# Reading a minibinder's interface with a DUF1934 protein

The target is a DUF1934 domain-containing protein from Lachnospiraceae.

Target sequence: MTKDVLVSVAGLQFEVDQDAPIEVITTGEYYFKNQKHFVLYEEILDGYSEVTKNTVKVSDKQVEIMKKGSSNVHMIFEENKKNMTYYNTPFGELLIGIHTTLIDVKEEEDNIQIKIEYILDVNYNYISNCEITIHIKAKGEK

Starting binder sequence: MSRAELERESHRLFILNIQAIIRHFMALVFRGGNDSPEEKAALEQMRRRAYDLYGRYMAVERRLAQ

Predicted structure:
């Protein structure tokens, strides 16, 4: 794996929702420490100059996303565990429950594929079964 | 619509609204630093859909409260 990587996230789609799948692609810096894969990248919100710093941390049974800056998020997927978080929206505060049923990490020399299957509930109401696929791909040498 | 029909519609709209809110949230969690115009438009569309569904849900709830 190279230090500079491309990260793609796909499958932000619900079973009963007919909206097209969304794919998000970004660039970041990769490193490997303590048996974990880390990707660091930055973003700037529209209309602001403040930088939001993002960390994606991957292990064989856990995926963690942290955003710090003008946007603050800490989202955790732990295989066979439920994680709860609050999300403030214009429609009210939501208690989001993520029950992760599978994390499948496939490591290759130039590609790491992470599949996350989870059950989503909000305010303790079942919403959907969900799947996200993350790819961390080597960015070619110059 | 009967009261029972309104209650079923309320539940349907509640689920759709929550799904739209969460879809938009998840896209924001994973978004990169330099969104293309197409990505920005898609994010705005997700936000608008959440607002539309919320408004439709609230309209049904107001009828149920009568």
């Amino acid at each position: 794996m190279t230090k500079d990587v491309l990260v793609s996230v796909a499958g932000l789609q619900f079973e009963v929702d007919q909206d097209a799948p969304i794919e998000v692609i970004t660039t970041g810096e990769y490193y490997f420490k303590n048996q974990k894969h880390f990707v660091l990248y930055e973003e700037i919100l529209d209309g602001y100059s403040e930088v939001t710093k993002n960390t994606v941390k991957v292990s064989d049974k856990q995926v963690e996303i942290m955003k710090k800056g003008s946007s603050n998020v800490h989202m955790i997927f732990e295989e066979n565990k439920k994680n709860m978080t609050y999300y403030n929206t214009p429609f009210g505060e939501l208690l989001i429950g993520i029950h992760t049923t599978l994390i499948d990490v496939k490591e290759e020399e130039d590609n790491i594929q992470i599949k996350i299957e989870y059950i989503l509930d909000v305010n303790y109401n079942y919403i959907s079964n969900c799947e996200i696929t993350i790819h961390i791909k080597a960015k070619g040498e110059k | 619509m009967s009261r029972a029909e309104l209650e079923r519609e309320s539940h349907r709209l509640f689920i759709l609204n929550i799904q739209a809110i969460i879809r938009h949230f998840m896209a924001l969690v994973f978004r990169g630093g330099n969104d293309s115009p197409e990505e920005k438009a898609a994010l705005e569309q997700m936000r608008r859909r959440a607002y539309d569904l919320y408004g439709r849900y609230m309209a049904v709830e107001r009828r149920l409260a009568q």

All structures and outcomes here come from computational prediction, not from measured binding.

## Along the first helix

Step 1. In the binder's first helix, I18 rests against target L94, V122 and I127. What does I18→M do to the starting design?

Prediction: The modelled interface improves, and this variant becomes the reference, the best design so far, on which further mutations are made and judged. Methionine meets the same residues, so the contacts alone do not explain the gain, though its flexible, unbranched chain may fit among them more easily.

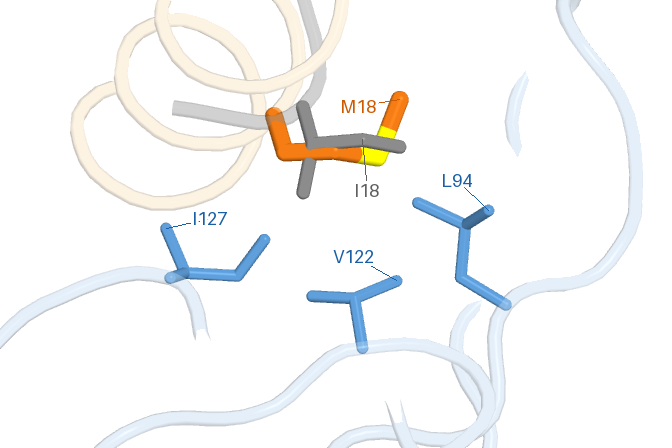
I18→M beside target L94, V122 and I127, with the old side chain gray, the new one orange and the target's residues blue. Throughout, dashed lines are the polar contacts of just the one model drawn; only those that persist from model to model count as bonds in the text.

Step 2. Near the end of that helix, binder F30 reaches target V9, I65, I132 and I134. How does F30→L fare?

Prediction: The modelled interface deteriorates sharply, and F30 stays. Of those partners, leucine keeps only V9. It is still hydrophobic, but probably too small to fill the space that the ring spans.

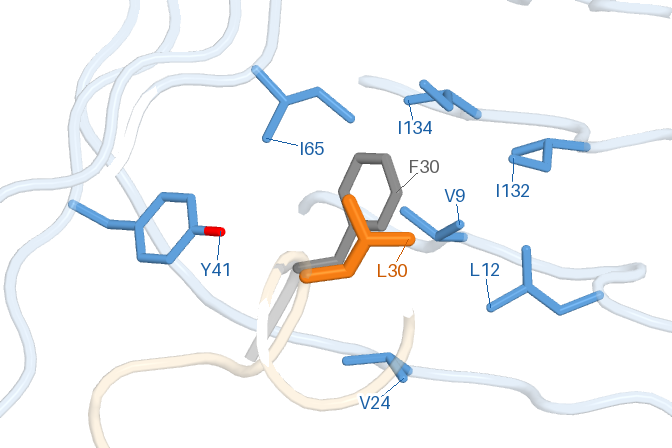
F30→L among target V9, I65, I132 and I134.

Step 3. Binder R23 forms a salt bridge with target D19, touches target I22 and hydrogen-bonds to the target backbone at L12 and A20. What follows from R23→K?

Prediction: The effect is about neutral, so the reference keeps R23. Lysine gives up the backbone hydrogen bonds but touches target F14 and forms salt bridges with target D17 and D19, which may compensate.

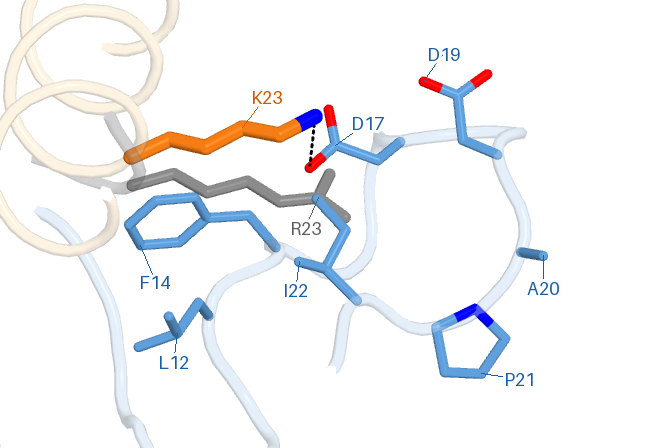
R23→K near target L12, F14, D17, D19 and A20.

## The second helix

Step 4. Binder E39 hydrogen-bonds to the backbone of target I25, in a strand. What happens when E39→M makes this side chain nonpolar?

Prediction: The predicted effect is positive, and M39 joins the reference. Methionine lies against target V24, while the backbones of binder R31 and G33 gain hydrogen bonds to target T26. A nonpolar side chain may suit this valine's surroundings better than a carboxylate, which is costly to shield from water.

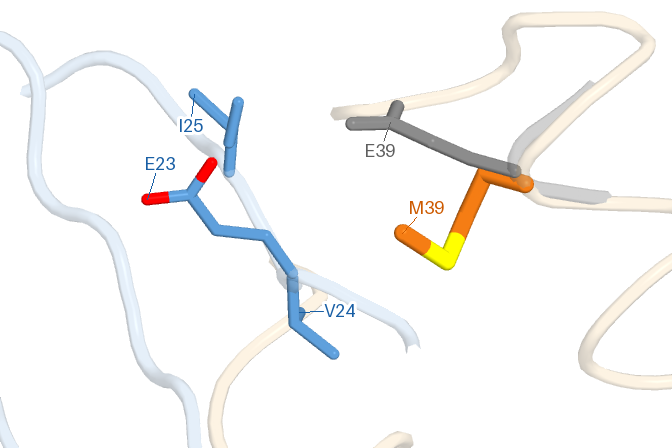
E39→M alongside target E23, V24 and I25.

Step 5. Binder A50 only grazes F91, in a target loop. Does the longer side chain of A50→Q make a difference?

Prediction: The modelled interface is essentially unchanged, and A50 remains. Glutamine makes fuller contact with target F91, but a polar amide probably gains little from lying against that ring.

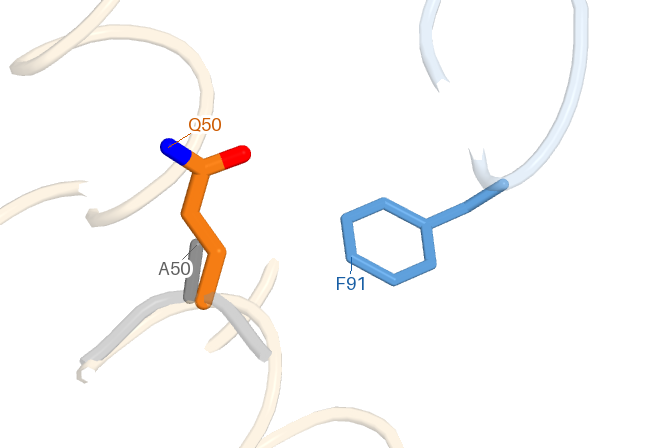
A50→Q next to target F91.

Step 6. Binder A42 sits just within reach of target I22. What comes of A42→N?

Prediction: There is no clear effect, and the mutation is set aside. Asparagine meets target I22 more fully, and binder K40 gains a salt bridge with target D46. The cost of placing an amide beside a hydrophobic residue may cancel these additions.

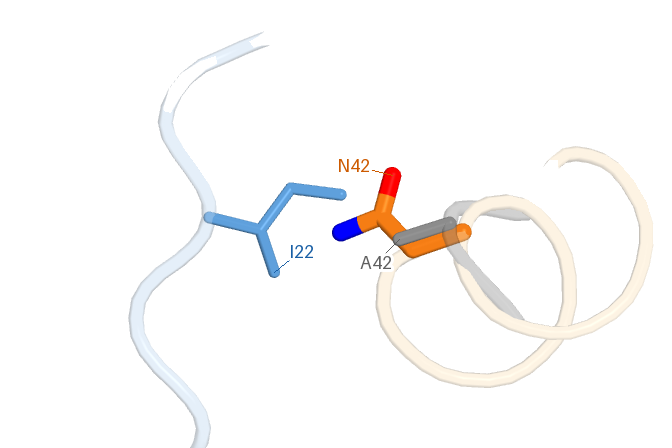
A42→N next to target I22.

Step 7. Binder Y54 leans on target F91. How does the interface respond to the smaller ring of Y54→H?

Prediction: It holds about level, so Y54 is retained. Histidine also contacts target F91, which suggests that either ring can supply the surface needed here.

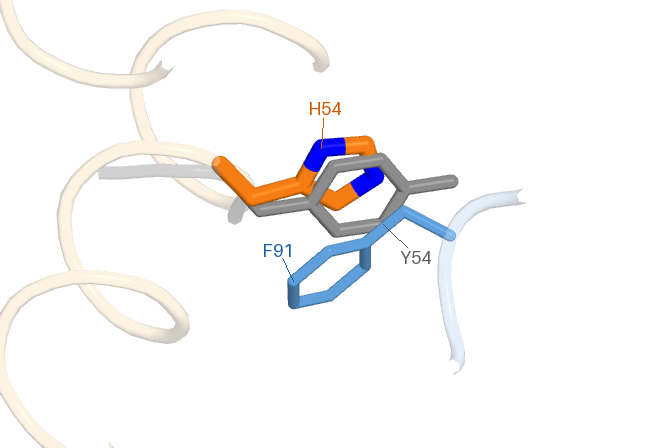
Y54→H beside target F91.

## The middle of the first helix

Step 8. In the current reference, binder R23 touches target L12, F14 and D19, keeping its salt bridge and its hydrogen bonds to the target backbone. What is the effect of R23→I?

Prediction: The predicted effect is negative, and arginine stays. Isoleucine contacts target L12, Q13 and F14, but its side chain can make none of those polar interactions. Since lysine is tolerated, the loss of a long, positively charged side chain near target D19 is a plausible cause.

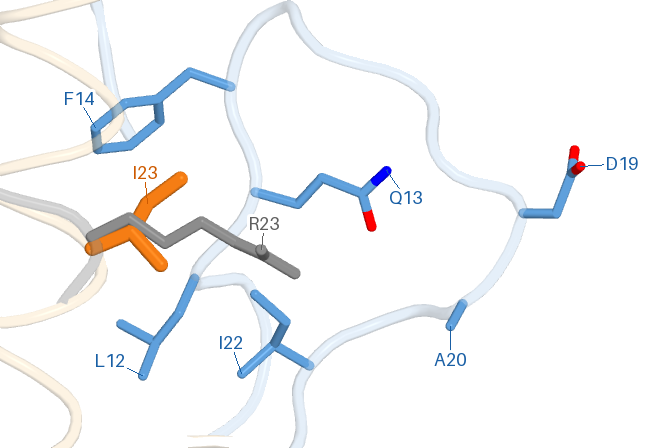
R23→I near target L12, Q13, F14, D19 and A20.

Step 9. Binder I15 lightly brushes target Y126 and I127, while binder I22 sits against target F14, I96, L120 and V122. Where does I15→V/I22→W lead?

Prediction: The modelled interface improves, and both mutations enter the reference. Binder V15 contacts target I127. Binder W22 spreads across target F14, M75, Y87, I96, I98 and L120 and hydrogen-bonds to target Y118, although binder I21 and F25 lose some contacts.

Tryptophan offers a broad nonpolar face and a ring NH, a combination that seems suited to a hydrophobic pocket containing a tyrosine. The mutations arrive together, however, so neither can be credited alone.

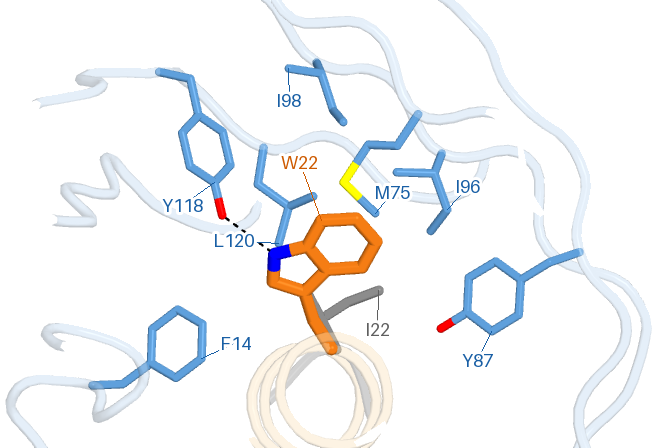
I22→W among target F14, M75, Y87, I96, I98, Y118 and L120.

Step 10. Binder F25 now lies against target V73, M75 and Y87. Does the hydroxyl added by F25→Y matter?

Prediction: Little changes overall, and the reference keeps F25. Tyrosine retains target M75 and Y87 but loses V73, and nearby contacts rearrange. The ring common to both side chains probably does most of the work.

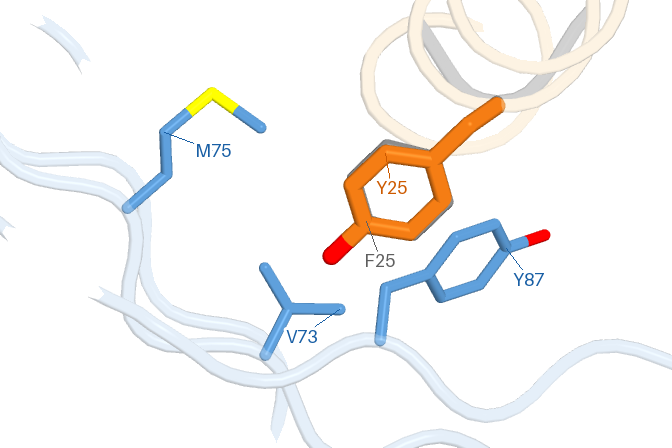
F25→Y beside target V73, M75 and Y87.

Step 11. Binder Q19 touches target F14 and I127. What happens when Q19→R introduces a charge?

Prediction: The result is roughly a tie, leaving Q19 in place. Arginine keeps both partners, adding a salt bridge with target E15 and a hydrogen bond to the backbone of target I127. Competition from water may limit the value of these bonds, and binder V15, W22 and R23 lose contacts at the same time.

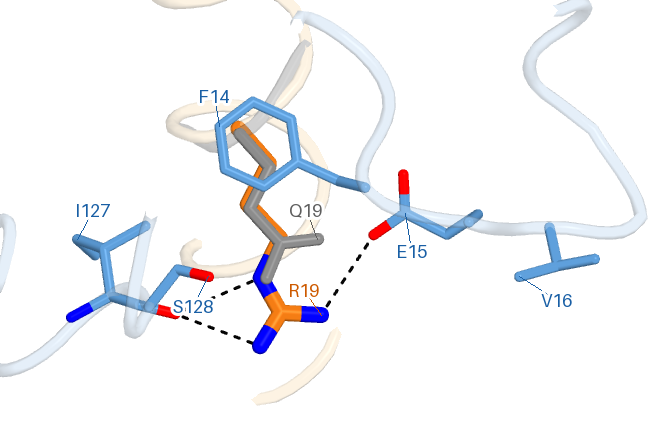
Q19→R near target F14, E15 and I127.

Step 12. With binder Q19 against target F14 and I127, and binder I21 against target F91, how does Q19→Y/I21→Y turn out?

Prediction: The modelled interface deteriorates, and neither mutation is kept. Binder Y19 retains the old partners and adds target Q13, hydrogen-bonding to its backbone, while binder Y21 reaches target T89, F91 and L94. Meanwhile, binder R23 loses target Q13 and F14. The bulky rings may disturb their neighbours, but this pair cannot show which one is responsible.

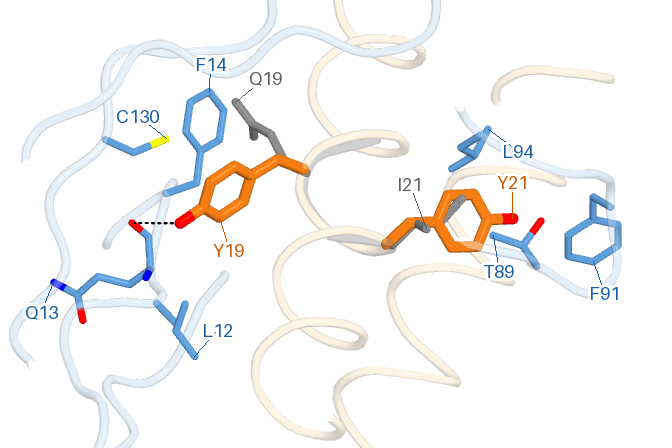
Q19→Y/I21→Y with target Q13, F14, T89, F91 and L94.

Step 13. What if Q19→A instead trims the binder side chain that touches target F14 and I127?

Prediction: The predicted effect is neutral, and the reference stands. Alanine keeps target F14 and loses I127, while binder R23 picks up target I22 and binder R47 picks up target F91. With alanine, glutamine and arginine faring alike, position 19 seems to contribute little through its side chain.

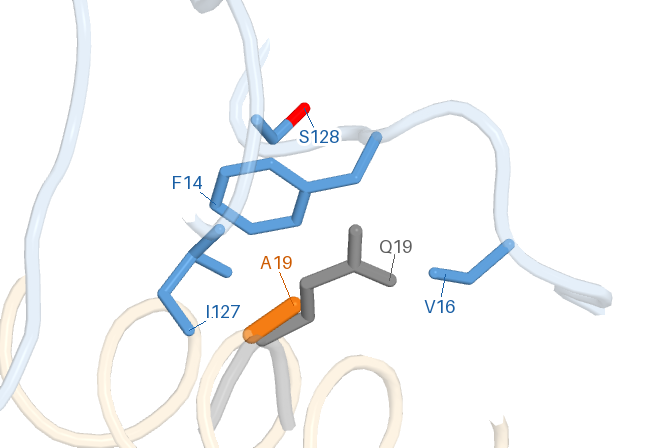
Q19→A near target F14, V16, I127 and S128.

## Across the target's strands

Step 14. Binder W22 occupies the pocket around target M75, I96 and L120 and hydrogen-bonds to target Y118, while binder M39 rests on target V24. What does W22→K/M39→Y do?

Prediction: The predicted effect is strongly negative, and both mutations are dropped. The binder shifts on the target. Its K22 touches target L120 and I127 and hydrogen-bonds to target S128, leaving most of the pocket behind, and its Y39 only skims target I22 and V24.

Putting a charge in place of a large ring at a hydrophobic site is a likely cause, although the mutation at position 39 may share the blame.

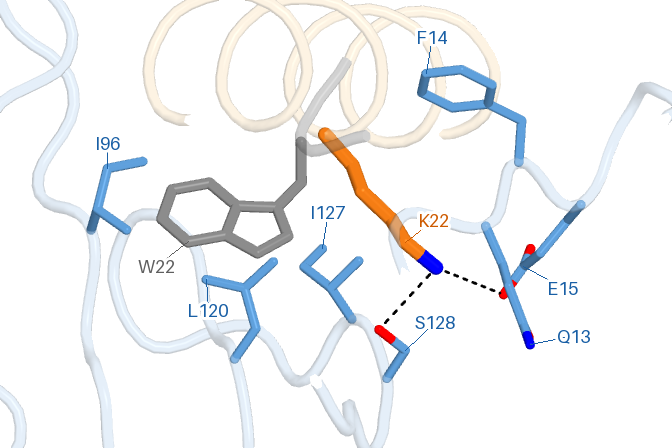
W22→K among target F14, I96, L120, I127 and S128.

Step 15. Binder M18 contacts target L94, V122 and I127. How does the shorter, branched side chain of M18→V compare?

Prediction: The two come out about even, so M18 stays. Valine keeps target V122 and I127, and binder I21 takes up the contact with target L94, which may offset the lost reach. Valine is branched like the original isoleucine, so branching alone is unlikely to explain step 1.

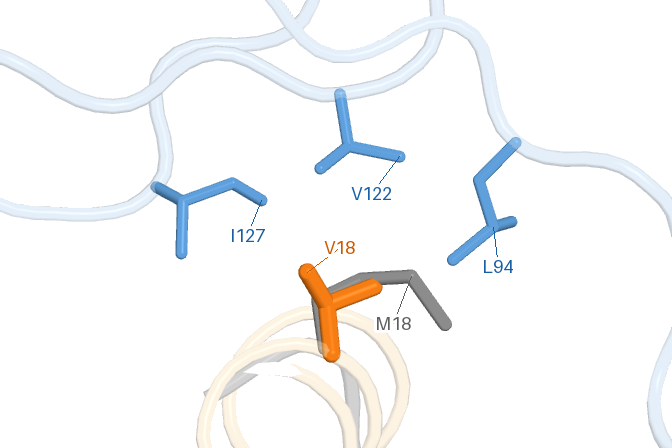
M18→V beside target L94, V122 and I127.

Step 16. Binder R31 hydrogen-bonds to target T26 through its own backbone. What results from R31→V?

Prediction: The modelled interface neither improves nor deteriorates appreciably, and R31 remains. Valine preserves that bond, which needs no particular side chain, and adds contact with target V24. Binder G33 loses its hydrogen bonds to target T26 and E42, perhaps balancing the addition.

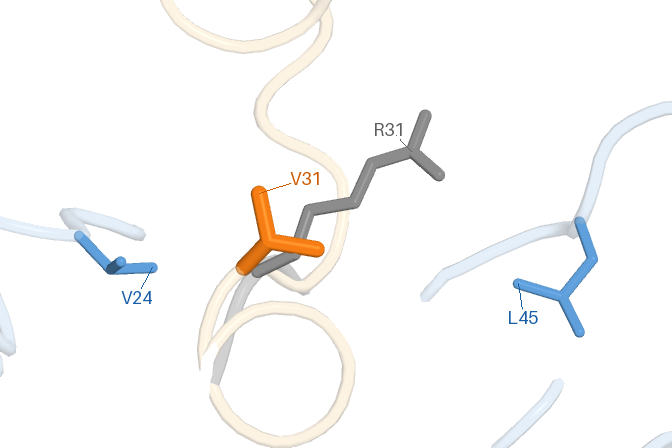
R31→V near target V24 and L45.

Step 17. The backbone of binder V29 hydrogen-bonds to target Y41. What about V29→T, which exchanges a methyl group for a hydroxyl?

Prediction: No clear difference emerges, and the reference keeps V29. Threonine maintains the backbone bond and touches target I65 and M75. Its close resemblance to valine in shape probably explains the tolerance.

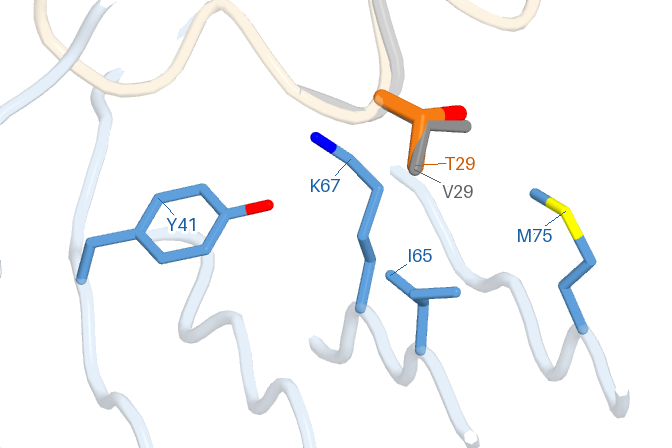
V29→T among target Y41, I65, K67 and M75.

## The whole interface

The best design overall carries I15→V/I18→M/I22→W/E39→M. Its modelled interface is confidently predicted and greatly improved over that of the starting binder.

Best binder sequence: MSRAELERESHRLFVLNMQAIWRHFMALVFRGGNDSPEMKAALEQMRRRAYDLYGRYMAVERRLAQ

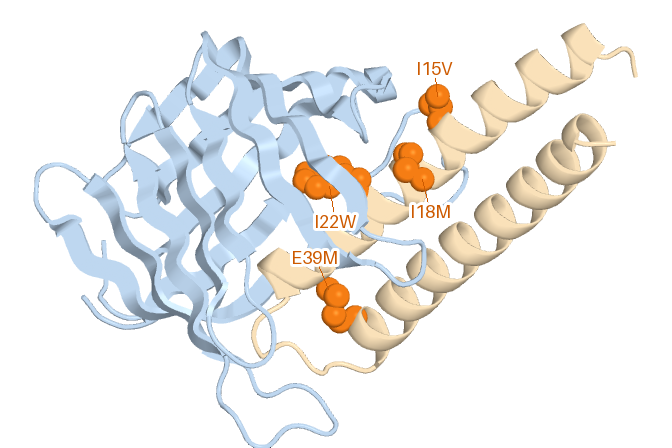
The whole complex, with the target pale blue, the binder pale orange and the side chains that differ from the start as orange spheres.

What does this target want from a binder? The predictions favor a first helix that presents large hydrophobic side chains to the target's strands. The clearest case is binder F30, against target V9, I65 and I134, where even leucine falls far short. Tryptophan is favored at binder position 22, reaching the pocket around target M75, I96 and L120 and hydrogen-bonding to Y118, although the evidence comes only from paired mutations, with V15 as its partner in the best design. At binder position 18, methionine outperforms isoleucine beside target L94, V122 and I127, while valine does about as well as methionine in the later reference.

On the second helix, the predictions favor methionine over glutamate at position 39, next to target V24. Aromatic contacts elsewhere allow some choice: phenylalanine or tyrosine at binder position 25, by target M75 and Y87, and tyrosine or histidine at position 54, by target F91. At binder position 23, arginine or lysine is preferable to isoleucine, though the salt bridge with target D19 is absent from the best design's model and so may not be the whole reason.

Binder positions 19, 29, 31, 42 and 50 tolerate the single mutations tried, and extra contacts there bring no clear predicted gain. The changes to avoid, on these predictions, are shrinking F30, replacing R23 with a short nonpolar side chain, placing tyrosines at both 19 and 21, and combining lysine at 22 with tyrosine at 39.